Shaping a nanobody against a bacterial phospholipase A2

The target was a prokaryotic phospholipase A2, from a family of enzymes that cleave phospholipids. Its site was mostly helical, with alanines and leucines lying beside glutamines and a lysine.

Target sequence: MKMLTLIGATLISMGAVASDKGLADFTTDGCSMFPDGTPEQPTLWQNCCVLHDIAYWQGGSFQQRLQADKALAACVTALGKLDLAKVMFAGVRVGGSPYLPTSYRWGYGWAFPRGYKVVSDIERTQINAKLKHVSHIKILDVTEAVQ

Starting nanobody: QVQLVESGGGLVQAGGSLRLSCAASGRIDSRYAMGWFRQAQGKEREFVATIRWSDGSTYYTNSVKGRFTISRDDATNTVYLQMNSLKPEDTAIYYCAAIPLYGLYDSDDLDDLFYWGQGTQVTVSS

The predicted pose of the binder on its target:
């Protein structure tokens, strides 16, 4: 049933332990706990969430997570959704802990546990290689904002 | 710090036009969106329009589409709001905003996401 499939954290946790040697391919389903837009514009803020997912997939320090979460709020606010931006910010501050083995945790591209480990130069090389491959698939706006 | 100076507000009859300007101190670059919010008496501040500095993409609230146009002058760090076919319901204080879309933020709350101007009154009489 949907409850069993929504416990993806269990499957991801087991997979993360098995693949702790490297960075998983980037994946995103847009806004995890939120719609990607309105009924009239169903992907209106989807890119905001994809950019946020790129940051979360990579991981990093506590301050970098805060900066990513605030950037999400700024992105959504710039599309005119100030109240939604506040709700989304609160949600990711609570729900994005790197200490819980969720599919959307800070650092979810790496094996759990990782915590707030700073991205090394070697790890940056892996990140850049995988993002280059993703940008060939139609997420061009994402790469521009990840500076 | 970014400081914003608005101008162009005033009294106008319904059906008329006004052009708001907002000049930013310092260089506005690809990090930013700039735009306009408005607050009518007794109401909460609402979004009007934004322009993304990196590519010029624009977004409008539905009630102003086709009547208002946001534009920019990169050389002078200035954003404009051309308001045509004004209606009494457009009466509000209009606030310029600069919104850094990424980079380093100084606090853990959302109060520092925006740089706001002081506001300029637009009054549309019937």
């Amino acid at each position: 049933m949907k409850m069993l499939t929504l416990i993806g954290a269990t499957l991801i946790s087991m997979g993360a332990v098995a693949s702790d040697k490297g960075l998983a391919d980037f994946t995103t389903d847009g806004c995890s706990m939120f719609p990607d837009g309105t009924p009239e514009q169903p992907t209106l803020w989807q890119n905001c969430c994809v950019l946020h997912d790129i940051a979360y997939w990579q991981g990093g320090s506590f301050q970098q997570r805060l900066q990513a979460d605030k950037a999400l709020a700024a992105c959504v606010t710039a599309l005119g959704k100030l109240d939604l931006a506040k709700v989304m910010f609160a949600g990711v501050r609570v729900g994005g802990s790197p200490y819980l083995p969720t599919s959307y945790r800070w650092g979810y591209g790496w094996a759990f546990p990782r915590g707030y480990k700073v991205v090394s130069d070697i790890e940056r090389t892996q990140i850049n290689a995988k993002l280059k491959h993703v940008s060939h698939i139609k997420i061009l706006d994402v790469t521009e904002a990840v500076q | 710090q970014v400081q914003l100076v608005e101008s162009g507000g005033g009294l106008v009859q319904a059906g008329g036009s006004l052009r708001l300007s907002c000049a930013a101190s310092g260089r506005i670059d690809s990090r930013y969106a700039m735009g306009w919010f408005r607050q009518a008496q007794g109401k909460e501040r609402e979004f009007v329009a934004t322009i993304r500095w990196s590519d010029g993409s624009t977004y409008y609230t539905n009630s102003v589409k086709g009547r208002f146009t946001i534009s920019r002058d990169d050389a002078t760090n200035t954003v404009y709001l051309q308001m045509n076919s004004l209606k009494p319901e457009d009466t509000a204080i209009y606030y310029c905003a600069a919104i850094p879309l990424y980079g380093l933020y100084d606090s853990d709350d959302l109060d520092d996401l925006f740089y706001w101007g002081q506001g300029t009154q637009v009054t549309v009489s019937s």

Residues are numbered sequentially along each chain, not by an antibody scheme. All structures and outcomes here were computed, so they are plausible but untested.

The starting binder laid CDR3 along target residues Q67 to A78, while CDR2 and the framework covered target A78 to G80.

The first mutant combined Y59I in CDR2 with D112S in CDR3. Y59 had rested on target L79, and D112 had formed a salt bridge with target K70. Predicted affinity was essentially unchanged, and neither replacement was kept. Isoleucine still covered L79, while serine made no lasting contact, suggesting that this salt bridge was dispensable.

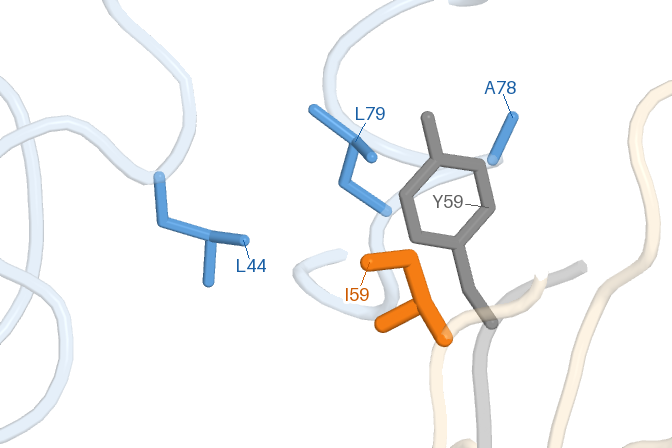
Y59I, with the old side chain gray, the new one orange, and target L44, A78 and L79 blue. Only one of the repeated predictions is pictured each time, with dashes for its possible hydrogen bonds; the description keeps to bonds found in a majority of the models.

G103S added a small side chain to a CDR3 glycine that grazed target Q67. Predicted affinity fell sharply, and glycine stayed. The binder could not be placed reliably, perhaps because the loop needed glycine's backbone freedom.

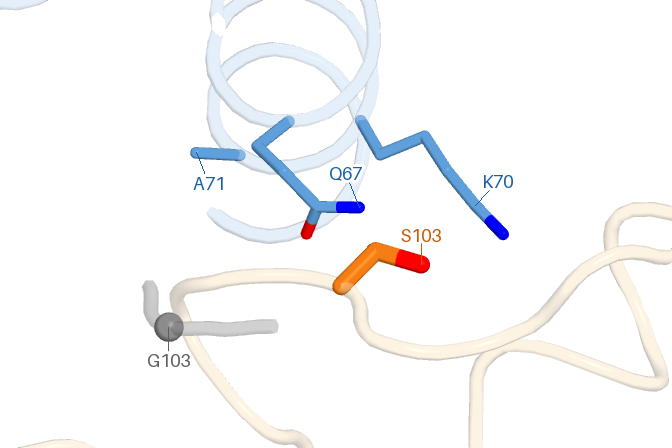
G103S laid onto the earlier pose, near target Q67, K70 and A71.

G103Q put a longer polar side chain at the same spot beside target Q67. The modelled interface deteriorated severely, again with no dependable pose. With both sizes rejected, the loop probably lacked either the room or the geometry for a side chain.

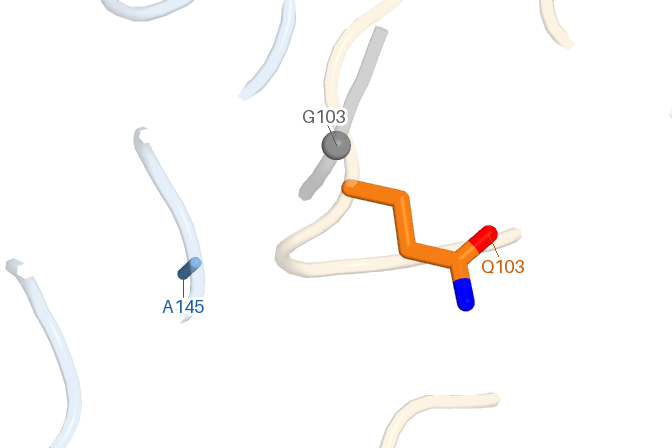
G103Q with target A145.

In CDR1, A33V enlarged a residue that only brushed target A78. Predicted affinity fell, so alanine was retained. The pose was uncertain, though a branched valine may have crowded neighbouring loops.

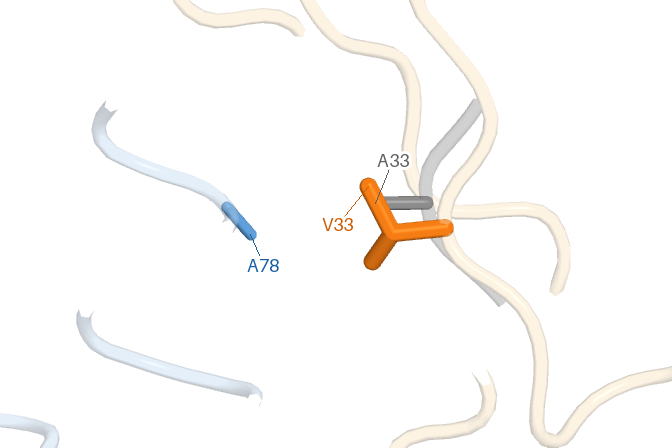
A33V with target A78.

Y105F and S107N came together in CDR3. Y105 had lain against target Q67, K70 and A71, its backbone hydrogen-bonded to Q67, while the backbone of S107 bonded to K70. The modelled interface deteriorated, and the pair was dropped. No trustworthy pose emerged to show which replacement mattered.

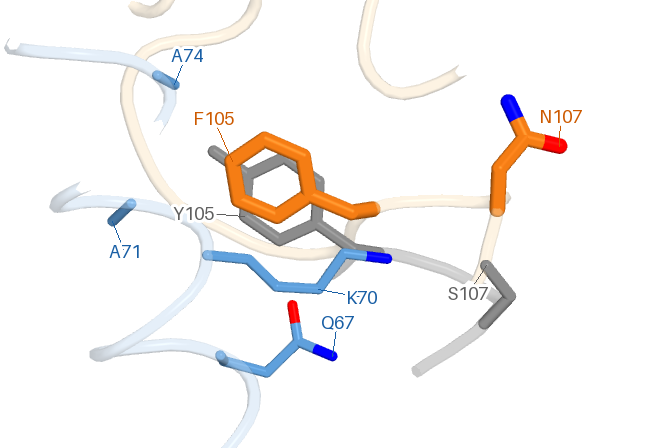
Y105F and S107N laid onto the earlier pose, beside target Q67, K70, A71 and A74.

The next mutant paired R52F in CDR2 with L113E in CDR3. R52 had lacked a stable partner, whereas L113 had touched target K70, A73 and A74. Predicted affinity rose greatly, making this the best design so far. F52 settled against target A78, L79 and I139, and E113 took over the salt bridge to K70 from binder D112. An aromatic ring plausibly suited the nonpolar patch, and a carboxylate the lysine, but their contributions could not be separated.

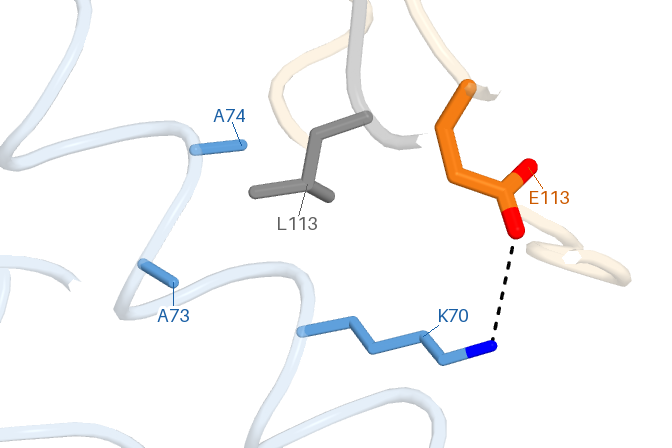
L113E with target K70, A73 and A74.

On that background, T50E in CDR2 accompanied D108R in CDR3. T50 had sat against target A78 and hydrogen-bonded to its backbone, while D108 had skimmed target K70. Predicted affinity fell steeply, and both were discarded. No reliable pose remained. Glutamate may have buried a charge where threonine fitted, or arginine may have repelled the lysine.

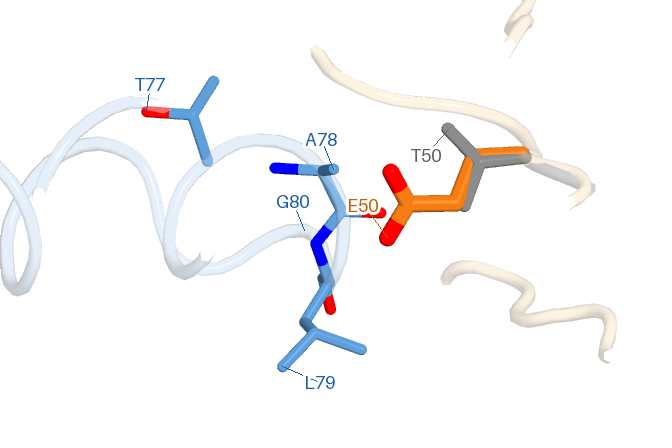
T50E laid onto the earlier pose, against target T77, A78, L79 and G80.

Y105F was then combined with E113N, altering the tyrosine on target Q67, K70 and A71 and the glutamate paired with K70. The modelled interface deteriorated, and neither was adopted. F105 kept the packing but lacked the backbone hydrogen bond to Q67, and N113 found no steady partner. Either loss could have been responsible.

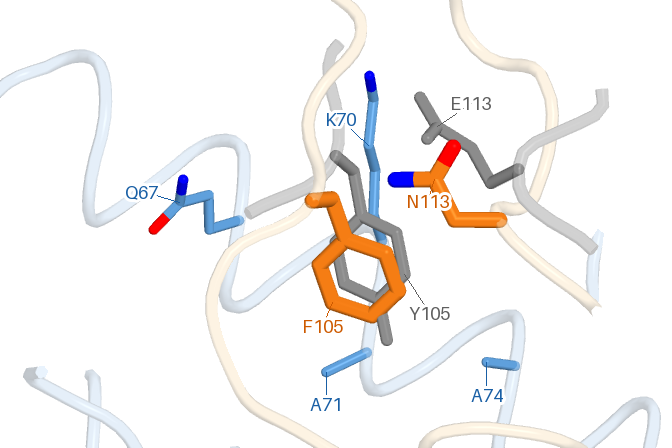
Y105F and E113N with target Q67, K70, A71 and A74.

L101I moved the branch point of a CDR3 side chain that had leaned on target L140. Predicted affinity rose, and this mutant became the best design so far. The pose shifted, bringing I101 onto target L51 and C75, and binder Y102 onto target L51 and I54. Binder Y105 gave up its bond to target Q67, its backbone now bonding to target Q64 and R124. Since the two isomers are similarly hydrophobic, shape was the likely cause.

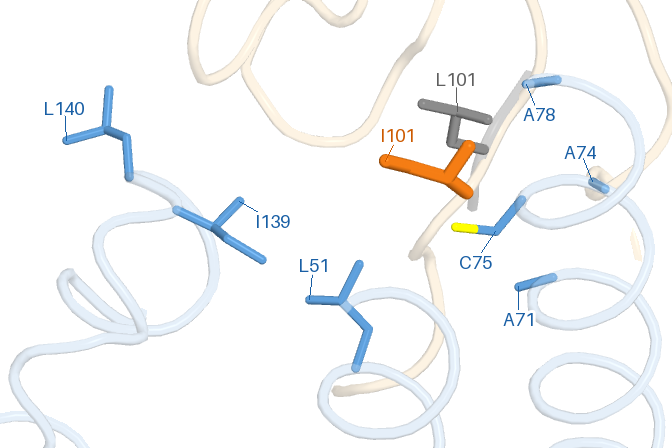
L101I among target residues including L51, C75 and L140.

S30L and R31L placed two leucines in CDR1. S30 had hydrogen-bonded to the backbone of target L140, and R31 had just reached target Q147. There was a large fall in predicted affinity, and the polar residues stayed. The binder's placement became uncertain. Leucine's side chain cannot replace serine's hydrogen bond, which may have been part of the cost.

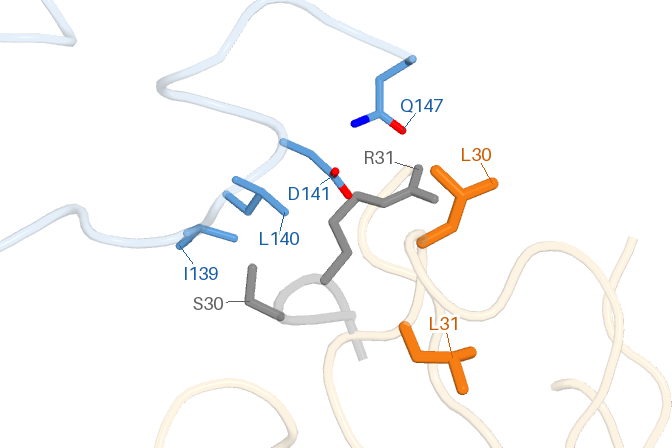
S30L and R31L laid onto the earlier pose, near target I139, L140, D141 and Q147.

Y102K and Y105G exchanged two CDR3 tyrosines, the first lying on target L51 and I54, the second bonded through its backbone to target Q64 and R124. The modelled interface deteriorated greatly, and the mutant was set aside. In a shifted pose, K102 merely grazed target E144 and A145, and G105 target Q67. Removing both rings probably cost the loop its packing and shape.

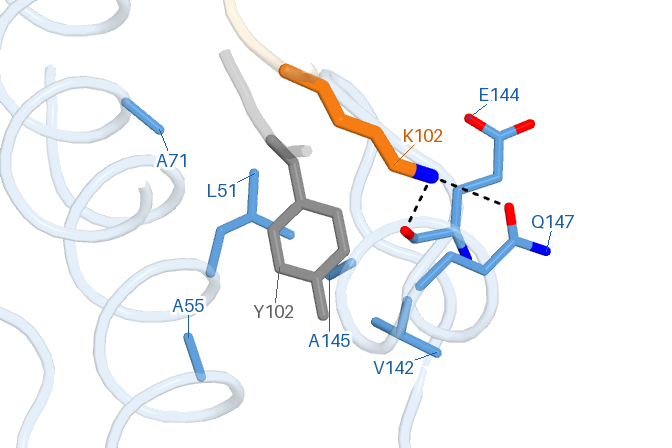
Y102K with target residues including L51, E144 and A145.

Also in CDR3, L104I was paired with F114Q. L104 had made glancing contact with target Q64 and Q67, while F114 had covered target A74 and T77. Predicted affinity fell heavily, and neither was carried forward. No pose could be trusted. Glutamine may have been a poor substitute for the nonpolar ring, although isoleucine could also have strained the loop.

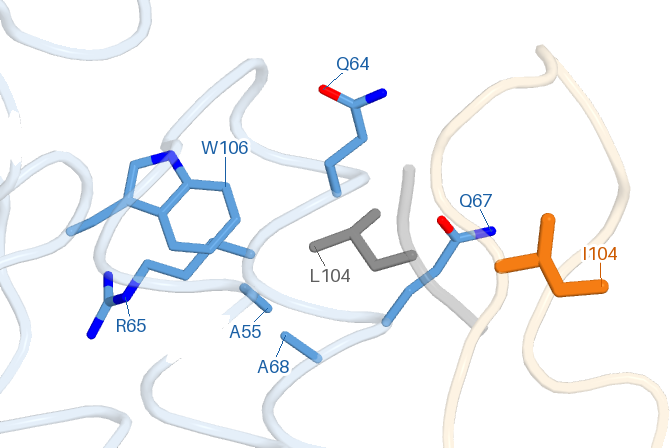
L104I with target residues including Q64, Q67 and A68.

Next, Y105F alone removed the hydroxyl from the residue whose backbone bonded to target Q64 and R124. Predicted affinity fell, so tyrosine remained. F105 met target A55 and Q64 and kept the bond to Q64, but the one to R124 vanished, as did that from binder D109 to target Q67. The hydroxyl may have helped indirectly, by positioning the loop.

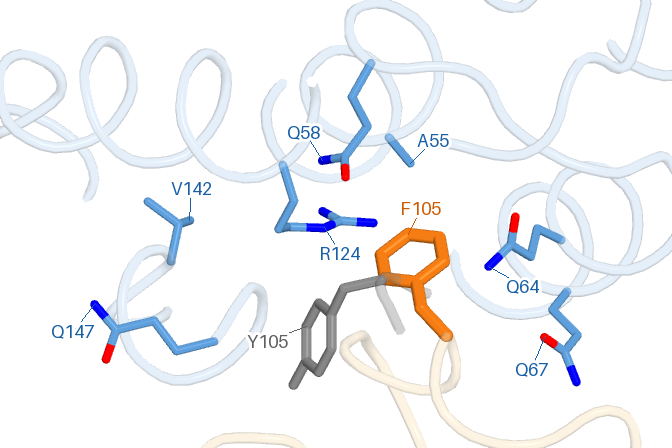
Y105F with target residues including A55, Q64 and R124.

Y105L gave the same position, still bonded to target Q64 and R124, an aliphatic side chain. The modelled interface deteriorated, and tyrosine was again retained. Leucine reached target A55, Q58 and W106, yet the same hydrogen bonds were lost. Nonpolar packing apparently could not stand in for tyrosine.

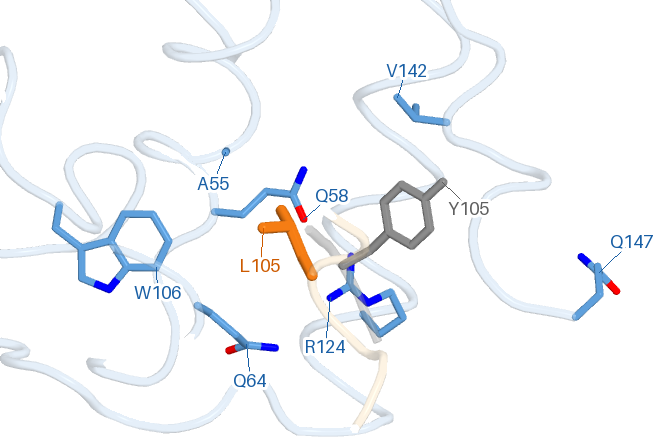
Y105L with target residues including A55, Q58, W106 and R124.

P100K and L104D introduced opposite charges into CDR3. P100 had lightly touched target A71 and A74, and L104 target Q64 and Q67. The modelled interface improved, and both were kept. Each new residue made only marginal contact. Elsewhere, binder E113 gained packing against target K70 and A74, while binder D109 and D112 lost contacts. These changes did not clearly explain the gain.

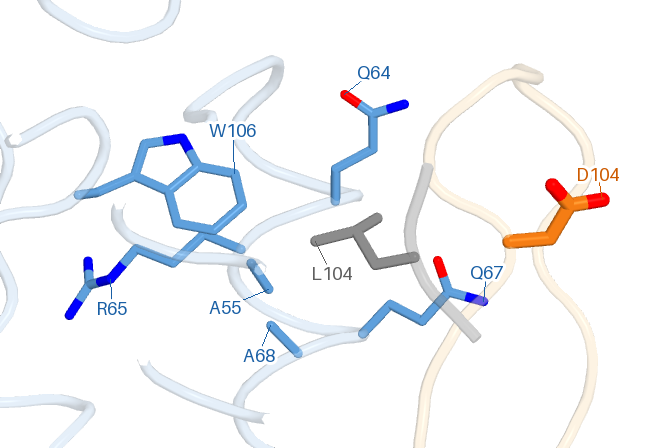
L104D with target residues including Q64, R65 and Q67.

That mutant was the best overall, carrying R52F, P100K, L101I, L104D and L113E. Its interface was modelled with confidence, and its predicted affinity was far above that of the start.

Final nanobody: QVQLVESGGGLVQAGGSLRLSCAASGRIDSRYAMGWFRQAQGKEREFVATIFWSDGSTYYTNSVKGRFTISRDDATNTVYLQMNSLKPEDTAIYYCAAIKIYGDYDSDDLDDEFYWGQGTQVTVSS

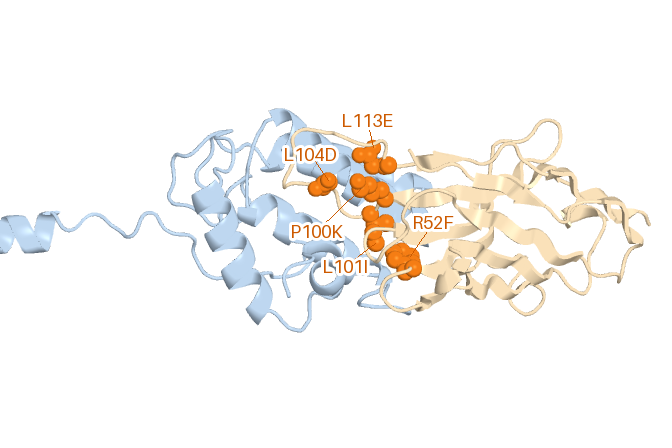
The final complex, with the target pale blue, the binder pale orange and the replaced side chains as orange spheres.

Taken together, the predictions favored nonpolar cover for the target's helices. Binder F47, F52 and Y59 gathered around target L79, binder I99 and F114 covered target A74, and binder I101 and Y102 met target L51, with isoleucine preferred over leucine at 101. Hydrogen bonds completed the fit, from binder T50 to the backbone of target A78, from Y102 to target Q58, and from the backbone of Y105 to target Q64 and R124. Charged side chains were accepted at binder positions 100 and 104, which made little contact, and at 113 beside target K70.

The predictions argued against enlarging binder G103 or A33 and against replacing Y105, even with phenylalanine. Less certainly, since the evidence came from paired replacements, they favored keeping small hydroxyl side chains at binder positions 30 and 50 and aromatic rings at 102 and 114.